User: Which surface of the target does this minibinder cover? The target is a phosphatase from unclassified Legionellales, possibly just one domain of it.

Target: MRWYFALLGFFATALCADTIDNYVNISNHITTMEMKADRDSQTWARSARNVLAITNESIAETLLETNRIAANAGHPLFCMPQKLTLDASTIRNLLDKALKANPELQSSKDRPTISEIATLAVIEAFPCQKTARYNALKGFDNTSTMQHKEG

Starting binder: MSDDEAARRRRQLIRQAIKILDALDEIRWAFFEFMEAFMAAFSDDGDDDDDGDREIDDFFDSAEKEFRPFIRQFIRVGLSALEKVQRERARRRQ

The two are predicted to dock like this:
């Protein structure tokens, strides 16, 4: 019974976190802390690296399961190429790319969360080339451009 | 179903996935802040103890091992609830 109250305390604290600042500040700090020789800096860097790994793994797993639900309903959110799996390293690379390409995301008041950025980045990176489920839709739409519509 | 309805359902599913991920992210950062406080409590100035470093590494390995299954279960419950809602909407269109 008493440990349930401790878990609720964690939950309430987590609701106040700014996810972009947490991700970017910690990611930038890992390099700095790894360059320091003292034990506390090295321990911090290991812990921070583990948190980022769990973050990226959770995003990949959630998006794969969400996409399975969408695909079962006939409308997948994204389509992975045959040789690629959506994993933590892919999520990290897409996040790093998106944040680098959009530096205003780090200073905006109404900025999206890391989860939102990663989700949209995955959808954009892995479009389903057969966007029209009906075979006849090809004849009534998009004749000159093979671009995926943004979602 | 129409293309407009499909696009609407797609956006709804994306939005719900993002909400699940945001909730998980807040839990993960709270867990990190707890772990950071734990490391500060074990920090002794000038103590270059290999046993201390190994103990901290073992703690992180154990915490990660326990935390990952918890996160997966949270994801499973949230997505199961979402799938149930979409099934109910399909039944109401009869």
């Amino acid at each position: 019974m008493r440990w349930y109250f401790a878990l609720l305390g964690f939950f309430a604290t987590a609701l106040c976190a700014d996810t972009i600042d947490n991700y970017v500040n910690i990611s930038n700090h890992i390099t700095t802390m790894e360059m320091k020789a003292d034990r506390d800096s090295q321990t911090w860097a290991r812990s921070a690296r583990n948190v980022l790994a769990i973050t990226n793994e959770s995003i990949a797993e959630t998006l794969l399961e969400t996409n399975r639900i969408a695909a079962n309903a006939g409308h997948p959110l994204f389509c992975m190429p045959q040789k690629l799996t959506l994993d933590a390293s892919t999520i990290r690379n897409l996040l790093d790319k998106a944040l680098k390409a959009n530096p205003e995301l780090q200073s905006s008041k109404d900025r999206p969360t890391i989860s939102e950025i990663a989700t949209l980045a995955v959808i954009e990176a892995f479009p389903c080339q057969k966007t029209a489920r009906y075979n006849a839709l090809k004849g009534f739409d998009n004749t000159s451009t093979m671009q995926h519509k943004e979602g | 179903m129409s293309d407009d309805e499909a696009a609407r359902r797609r956006r709804q599913l994306i939005r719900q996935a993002i909400k699940i991920l945001d909730a998980l992210d807040e839990i993960r950062w709270a867990f990190f802040e707890f772990m950071e406080a734990f490391m500060a409590a074990f920090s002794d100035d000038g103590d270059d103890d290999d046993d201390g470093d190994r103990e901290i590494d073992d703690f992180f390995d154990s915490a990660e091992k326990e935390f990952r299954p918890f996160i997966r279960q949270f994801i499973r419950v949230g997505l199961s609830a979402l799938e149930k809602v979409q099934r109910e909407r399909a039944r109401r269109r009869q």

Advisor: A long, mostly helical face. The binder's first helix runs from target His75 and Leu77, past Ile59 and Ser115, to Ile26 and Trp44. Its second helix meets charged target residues, including Arg39, Glu57 and Glu61. Every structure and binding effect discussed here is computed, not measured.

User: Call the best binder so far the template. Round 1 is F32G+D47Y. Binder Phe32 lies against target Ile26, Trp44, Ser47, Ala48 and Val51, while binder Asp47, in a loop, has no steady contact. Is binding enhanced?

Advisor: No, it is predicted to diminish, and no reliable pose emerges. Losing the ring probably empties a hydrophobic patch, though the two edits aren't separated.

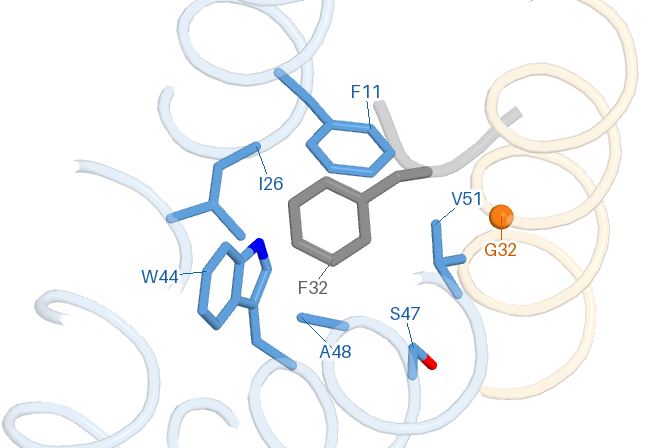
F32G, with the old side chain gray, the new residue orange, and target residues including Ile26, Trp44 and Val51 blue. Here and below, any dashes link polar atoms that lie close in one sampled model; the discussion ignores those that don't recur across predictions.

User: Round 2 is D53N+D57E, in the second helix. Binder Asp53 and Asp57 form salt bridges with target Arg39 and Arg46, respectively. Would this be preferred over the template?

Advisor: No, neither is predicted to bind better. Both original bridges go, but binder Asn53 still touches target Arg39, and binder Glu57 pairs with that arginine and hydrogen-bonds to target Thr43, perhaps compensating.

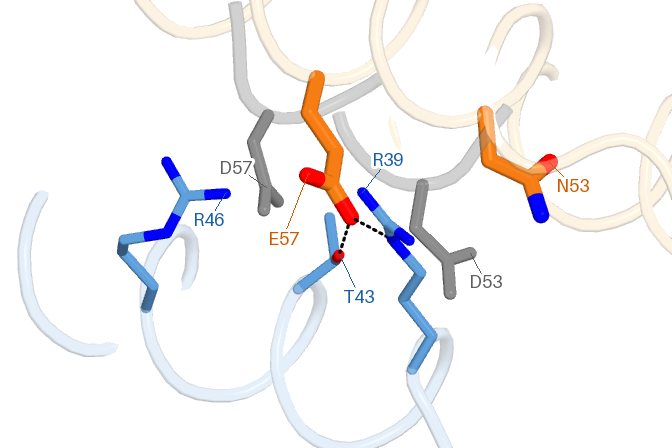
D53N+D57E near target Arg39, Thr43 and Arg46, with the old binder laid onto the new pose.

User: Round 3 is D47K, at that loop position with no steady contact. Would the binder bind better or worse?

Advisor: Neither, the prediction is similar. Binder Lys47 also finds no partner, which may be why reversing the charge matters little.

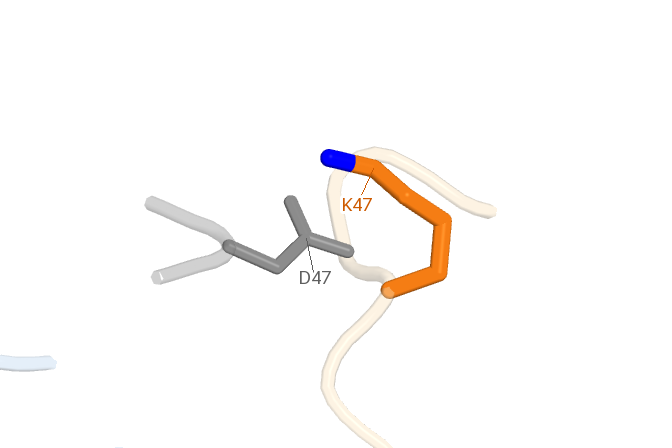
D47K, with no target residue near enough to draw.

User: Round 4 is E26Q. Binder Glu26, in the first helix, rests on target Leu15. Does this enhance binding?

Advisor: No, predicted binding is essentially unaltered. The similarly sized glutamine keeps that contact, which apparently needs no charge.

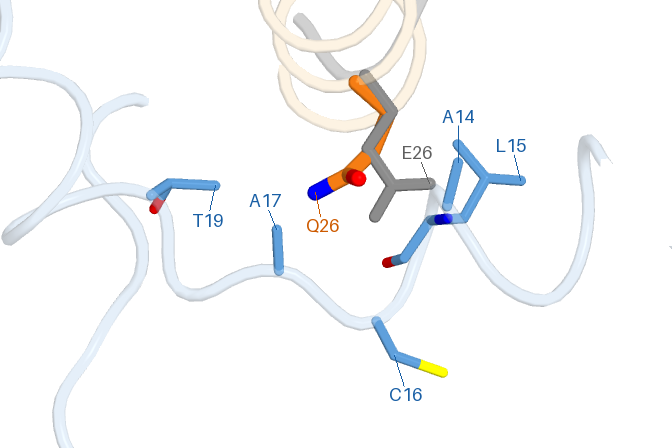
E26Q beside target Leu15 and Thr19.

User: Round 5 is L21Y+A30E, both in the first helix. Binder Leu21 nestles against target Ile59, Thr62 and Ser115, with a backbone hydrogen bond to that serine. Binder Ala30 grazes target Phe10. Would this variant be preferred?

Advisor: No, the template is predicted to bind far better. The variant cannot be placed confidently. Tyrosine may fit the leucine's site poorly, although the glutamate could contribute.

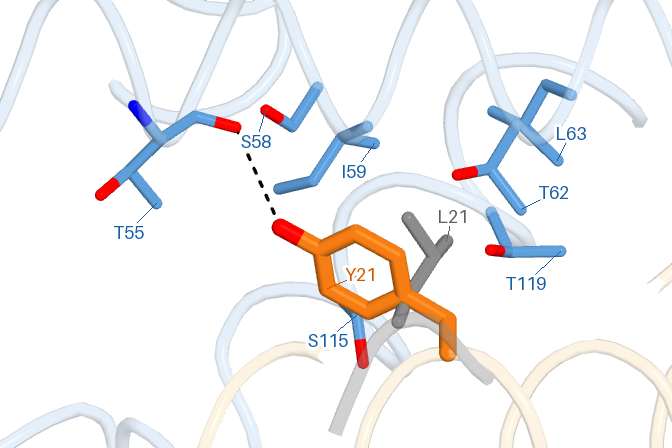
L21Y among target Ile59, Thr62 and Ser115.

User: Round 6 is R10L+I56H. Binder Arg10, in the first helix, touches target Leu77 and hydrogen-bonds to its backbone. Binder Ile56, in the second, has no lasting contact. Better or worse?

Advisor: Worse, by prediction, with no dependable pose. Leucine's side chain cannot donate that hydrogen bond, a plausible cost, but I56H may share the blame.

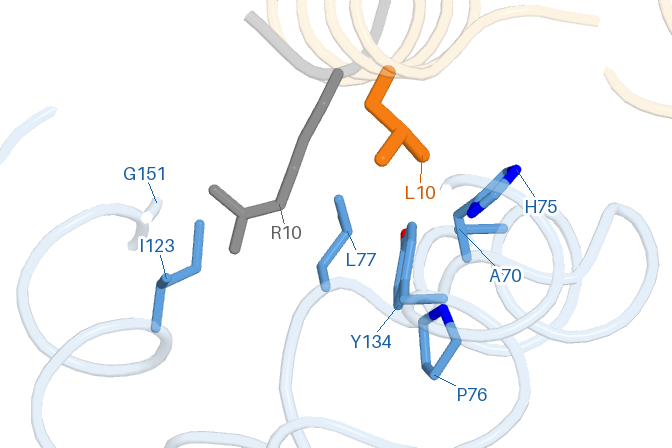
R10L near target His75, Pro76 and Leu77.

User: Round 7 is L24N+E83Y, one in each helix. Binder Leu24 brushes target Thr62, and binder Glu83 leans on target Ile69. Is binding enhanced?

Advisor: No, it is computed to be about the same. Binder Asn24 skims target Ser58, and the tyrosine keeps the contact with target Ile69. Binder Leu21 loses its backbone hydrogen bond, suggesting that bond is dispensable.

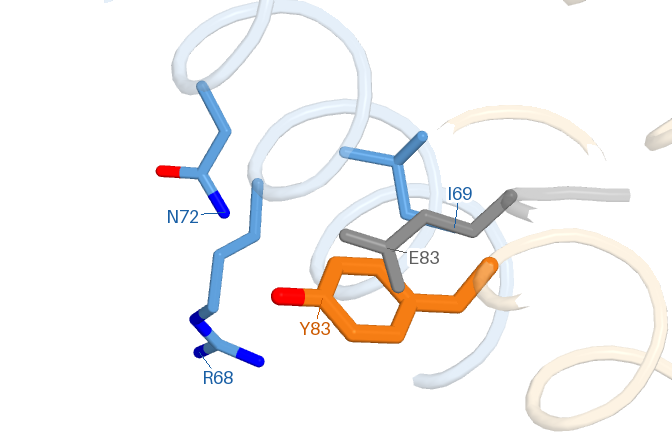
E83Y beside target Arg68, Ile69 and Asn72.

User: Round 8 is F34L. Binder Phe34, in the first helix, has no consistent target contact. Would leucine be preferred?

Advisor: No, neither has a predicted advantage. The leucine reaches target Leu7 and Phe10, but these peripheral contacts seem to add little.

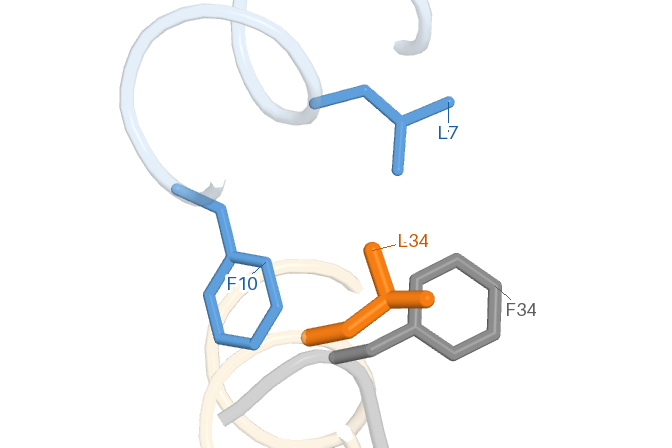
F34L with target Leu7 and Phe10.

User: Round 9 is L21R+F32M, replacing the leucine against target Ile59 and the ring against target Trp44. Would binding be better or worse?

Advisor: Far worse in the prediction, which gives no trustworthy pose. Burying a charge in the leucine's site is probably costly, and methionine may cover the ring's patch less well. Their shares are unknown.

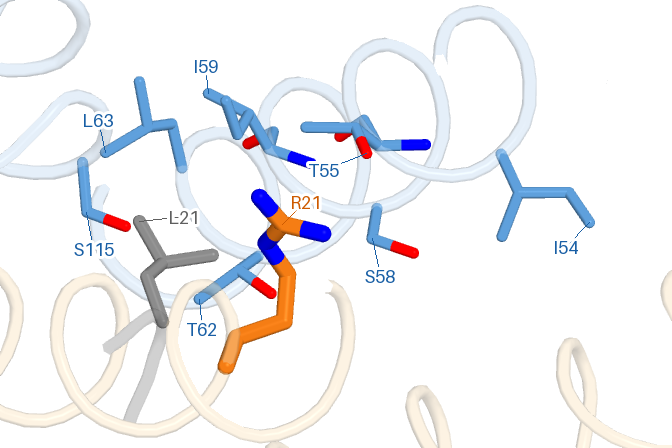
L21R laid onto the earlier design's pose, near target Ile59, Thr62 and Ser115.

User: Round 10 is L21V alone, facing target Ile59, Thr62 and Ser115. Is binding enhanced?

Advisor: No, predicted binding is greatly diminished, and the placement is uncertain. Hydrophobicity alone seems insufficient here: valine has less reach than leucine, and its branching near the backbone suits a helix less well.

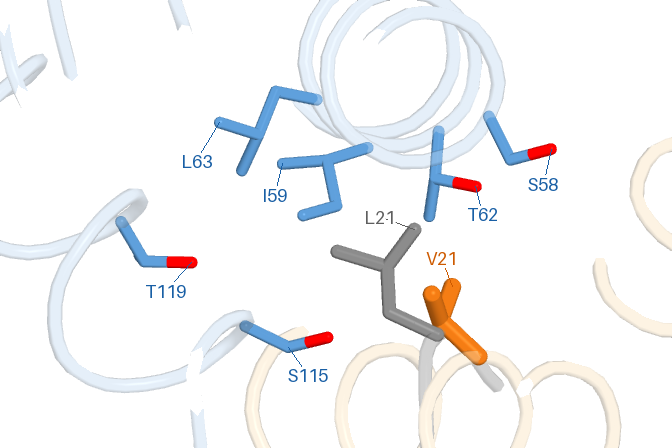
L21V facing target Ile59, Thr62 and Leu63.

User: Round 11 is A17R+F34Y, in the first helix. Binder Ala17 sits against target Thr66, while binder Phe34 has no regular partner. Would this be preferred?

Advisor: No, the template is expected to bind far better. No convincing pose forms. Since binder position 34 tolerates leucine, I suspect arginine crowds the alanine's space, but that edit isn't isolated.

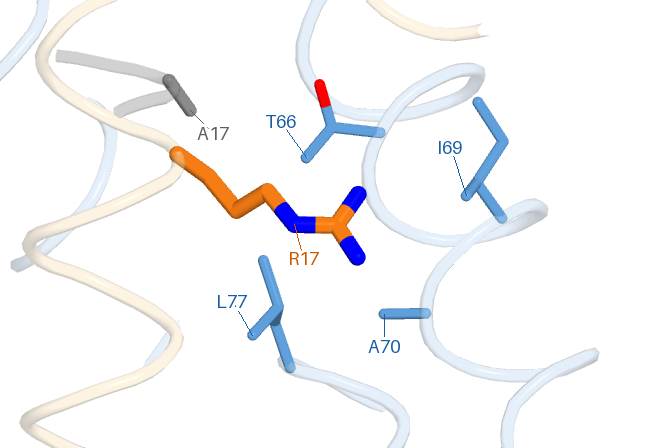
A17R near target Thr66, Ile69 and Ala70.

User: Round 12 is W29F. Binder Trp29, in the first helix, contacts target Asn22, Tyr23, Ile26, Val51 and Leu52. Better or worse?

Advisor: Far better, by prediction, so this becomes the template. Binder Phe29 keeps only target Asn22, but the pose shifts, bringing binder Leu21 onto target Leu63 and binder Leu13 onto target Ile69. Some contacts around target Trp44 are lost. The smaller ring may let the helix seat better, though the contacts alone don't explain so large a gain.

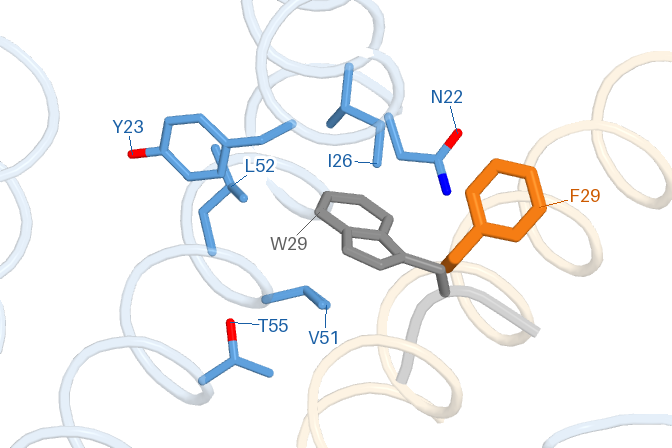
W29F among target Asn22, Tyr23, Ile26 and Val51.

User: Round 13 is L13M+D53K. Binder Leu13, in the first helix, touches target Thr66, Ile69 and Ala70. Binder Asp53 touches target Arg39, near the like charge of target Asp40. Is binding enhanced?

Advisor: No, it is essentially unaltered in the prediction. The methionine meets target Ile69, Ala70 and His75, and the lysine forms a salt bridge with target Asp40. The better charge match brings no evident gain, perhaps because target Arg39 is also nearby.

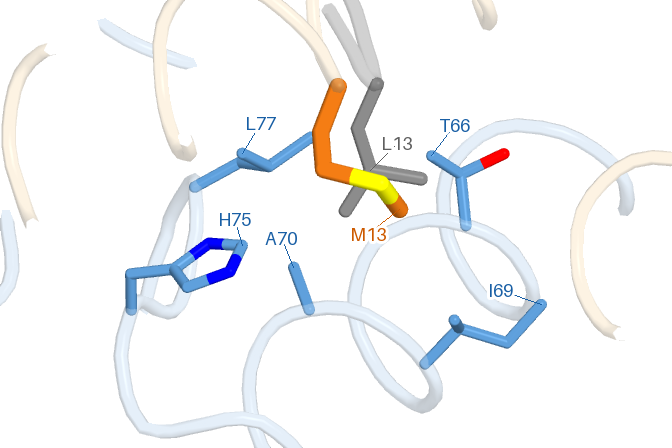
L13M beside target Ile69, Ala70 and His75.

User: Round 14 is E26A+E64R. Binder Glu26 now lacks a steady contact, and binder Glu64, in the second helix, hydrogen-bonds to target Asn50. Would this be preferred?

Advisor: No, the template is predicted to bind better. The arginine touches target Ile54 and pairs with target Glu57, while the alanine has no partner. The pose shifts, and binder Leu13 and Leu21 lose the contacts gained in round 12, which may outweigh the new salt bridge.

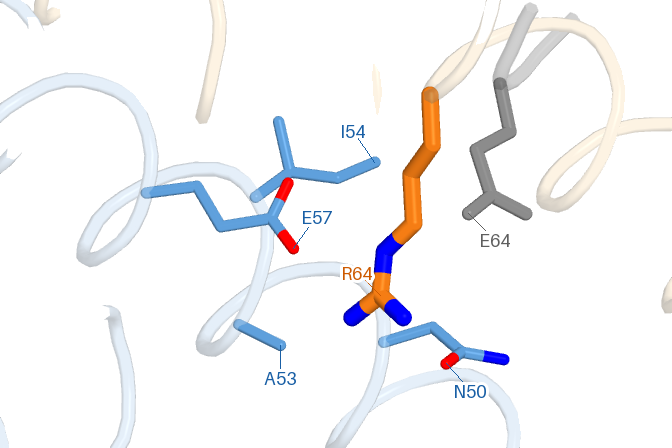
E64R near target Asn50, Ile54 and Glu57, with the old binder laid onto the new pose.

User: Round 15 is D22Q+A30I, in the first helix. Binder Asp22 hydrogen-bonds to target Thr113 and Ser115, and binder Ala30 now touches target Phe11. Better or worse?

Advisor: Far worse, as modelled. The glutamine bonds only to target Thr113, and the isoleucine meets target Ala14. The short, charged aspartate may suit this hydroxyl-rich spot better, or the bulkier isoleucine may disturb the fit.

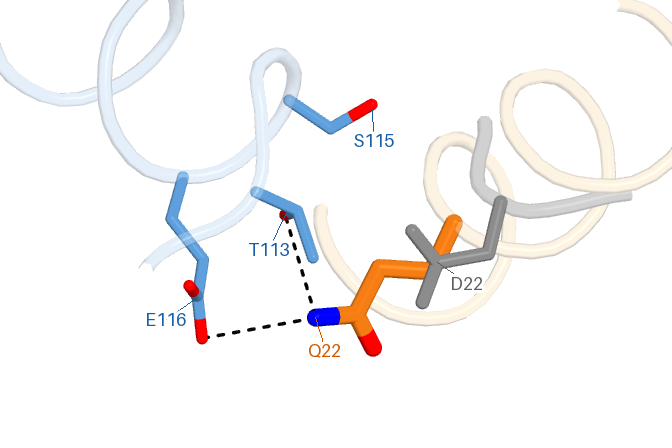
D22Q by target Thr113, Ser115 and Glu116.

User: Round 16 is L21N. Binder Leu21 now contacts target Ile59, Thr62, Leu63 and Ser115. Is binding enhanced?

Advisor: No, predicted binding falls sharply. In a shifted pose, asparagine hydrogen-bonds to target Thr62 but loses target Leu63 and Ser115. Taken with the other replacements here, this suggests the site needs both leucine's shape and its nonpolar character.

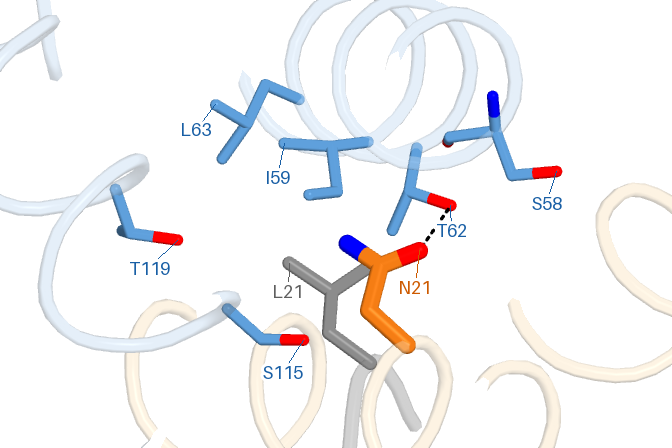
L21N among target Ile59, Thr62 and Leu63.

User: Round 17 is R28I+M35L, in the first helix. Binder Arg28 touches target Tyr23, Leu52 and Thr55, and hydrogen-bonds to target Thr55 and Asn56. Binder Met35 lies on target Trp44, Ser47 and Ala48. Would this be preferred?

Advisor: Yes, it is predicted to bind better and becomes the template. The isoleucine rests on target Ile54, while the leucine only grazes target Ser47. The pose shifts, and binder Phe29 gains target Thr19 and Tyr23. Target Ser115 now hydrogen-bonds to binder Asp25 instead of binder Leu21 and Asp22. Removing the long arginine may make room for the neighboring ring, but neither edit can be credited alone.

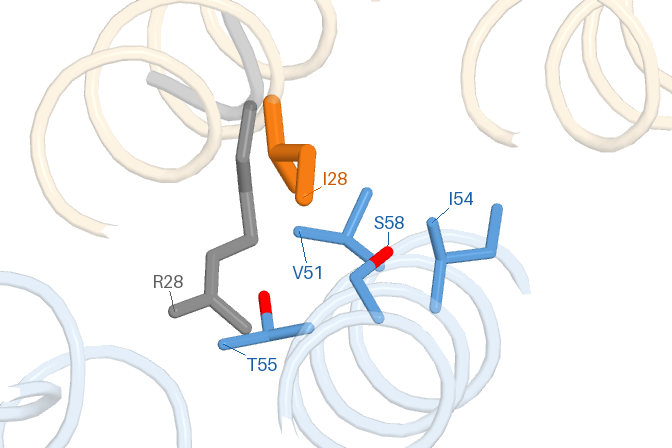
R28I near target Val51, Ile54 and Thr55, with the old binder laid onto the new pose.

User: Round 18 is F29K+E64K. Binder Phe29 contacts target Thr19, Asn22, Tyr23, Ile26 and Val51, and binder Glu64 hydrogen-bonds to target Ser47 and Asn50. Better or worse?

Advisor: Worse, according to the prediction. The pose moves, binder Lys29 hardly reaches target Asn22, and binder Lys64 retains only target Asn50. Lost aromatic packing is a likely cause, though the charge reversal may also matter.

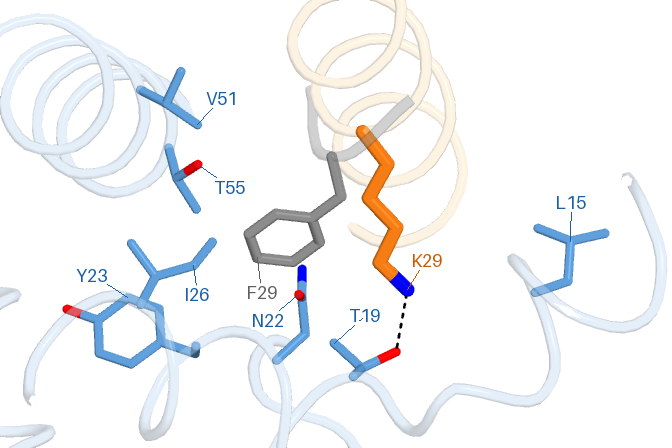
F29K near target Asn22, Tyr23 and Ile26.

User: Which design is best overall, and what does this target want?

Advisor: The best carries W29F+R28I+M35L. It has a confidently modelled interface and is predicted to bind far better than the start.

Final binder: MSDDEAARRRRQLIRQAIKILDALDEIIFAFFEFLEAFMAAFSDDGDDDDDGDREIDDFFDSAEKEFRPFIRQFIRVGLSALEKVQRERARRRQ

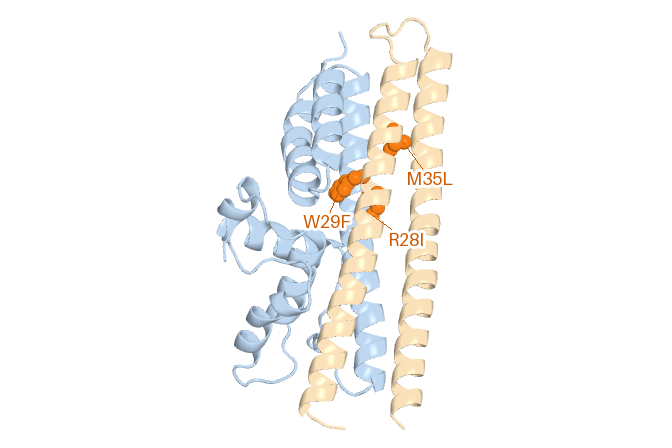
The final complex, with the target pale blue, the binder pale orange and the side chains changed by W29F+R28I+M35L as orange spheres.

The predictions favor a closely fitted hydrophobic face on the binder's first helix. The clearest evidence is for binder Leu21, against target Ile59 and Leu63, and for phenylalanine over tryptophan at binder position 29. Paired edits suggest keeping binder Phe32 for its ring, Ala17 for its small size, Arg10 and Asp22 for their hydrogen bonds, and Ile28 together with Leu35.

On the second helix, the favored design has binder Glu64 bonded to target Ser47 and Asn50, and binder Arg68 and Arg72 paired with target Glu57 and Glu61, though those arginines are untested. Binder positions 53, 57 and 83 appear tolerant, as does loop position 47.

The predictions argue against shorter, polar or bulky replacements for binder Leu21 and, less certainly, against positive charges at binder positions 17, 29 and 64. They also caution against trading hydrophobic fit for a new hydrogen bond or salt bridge.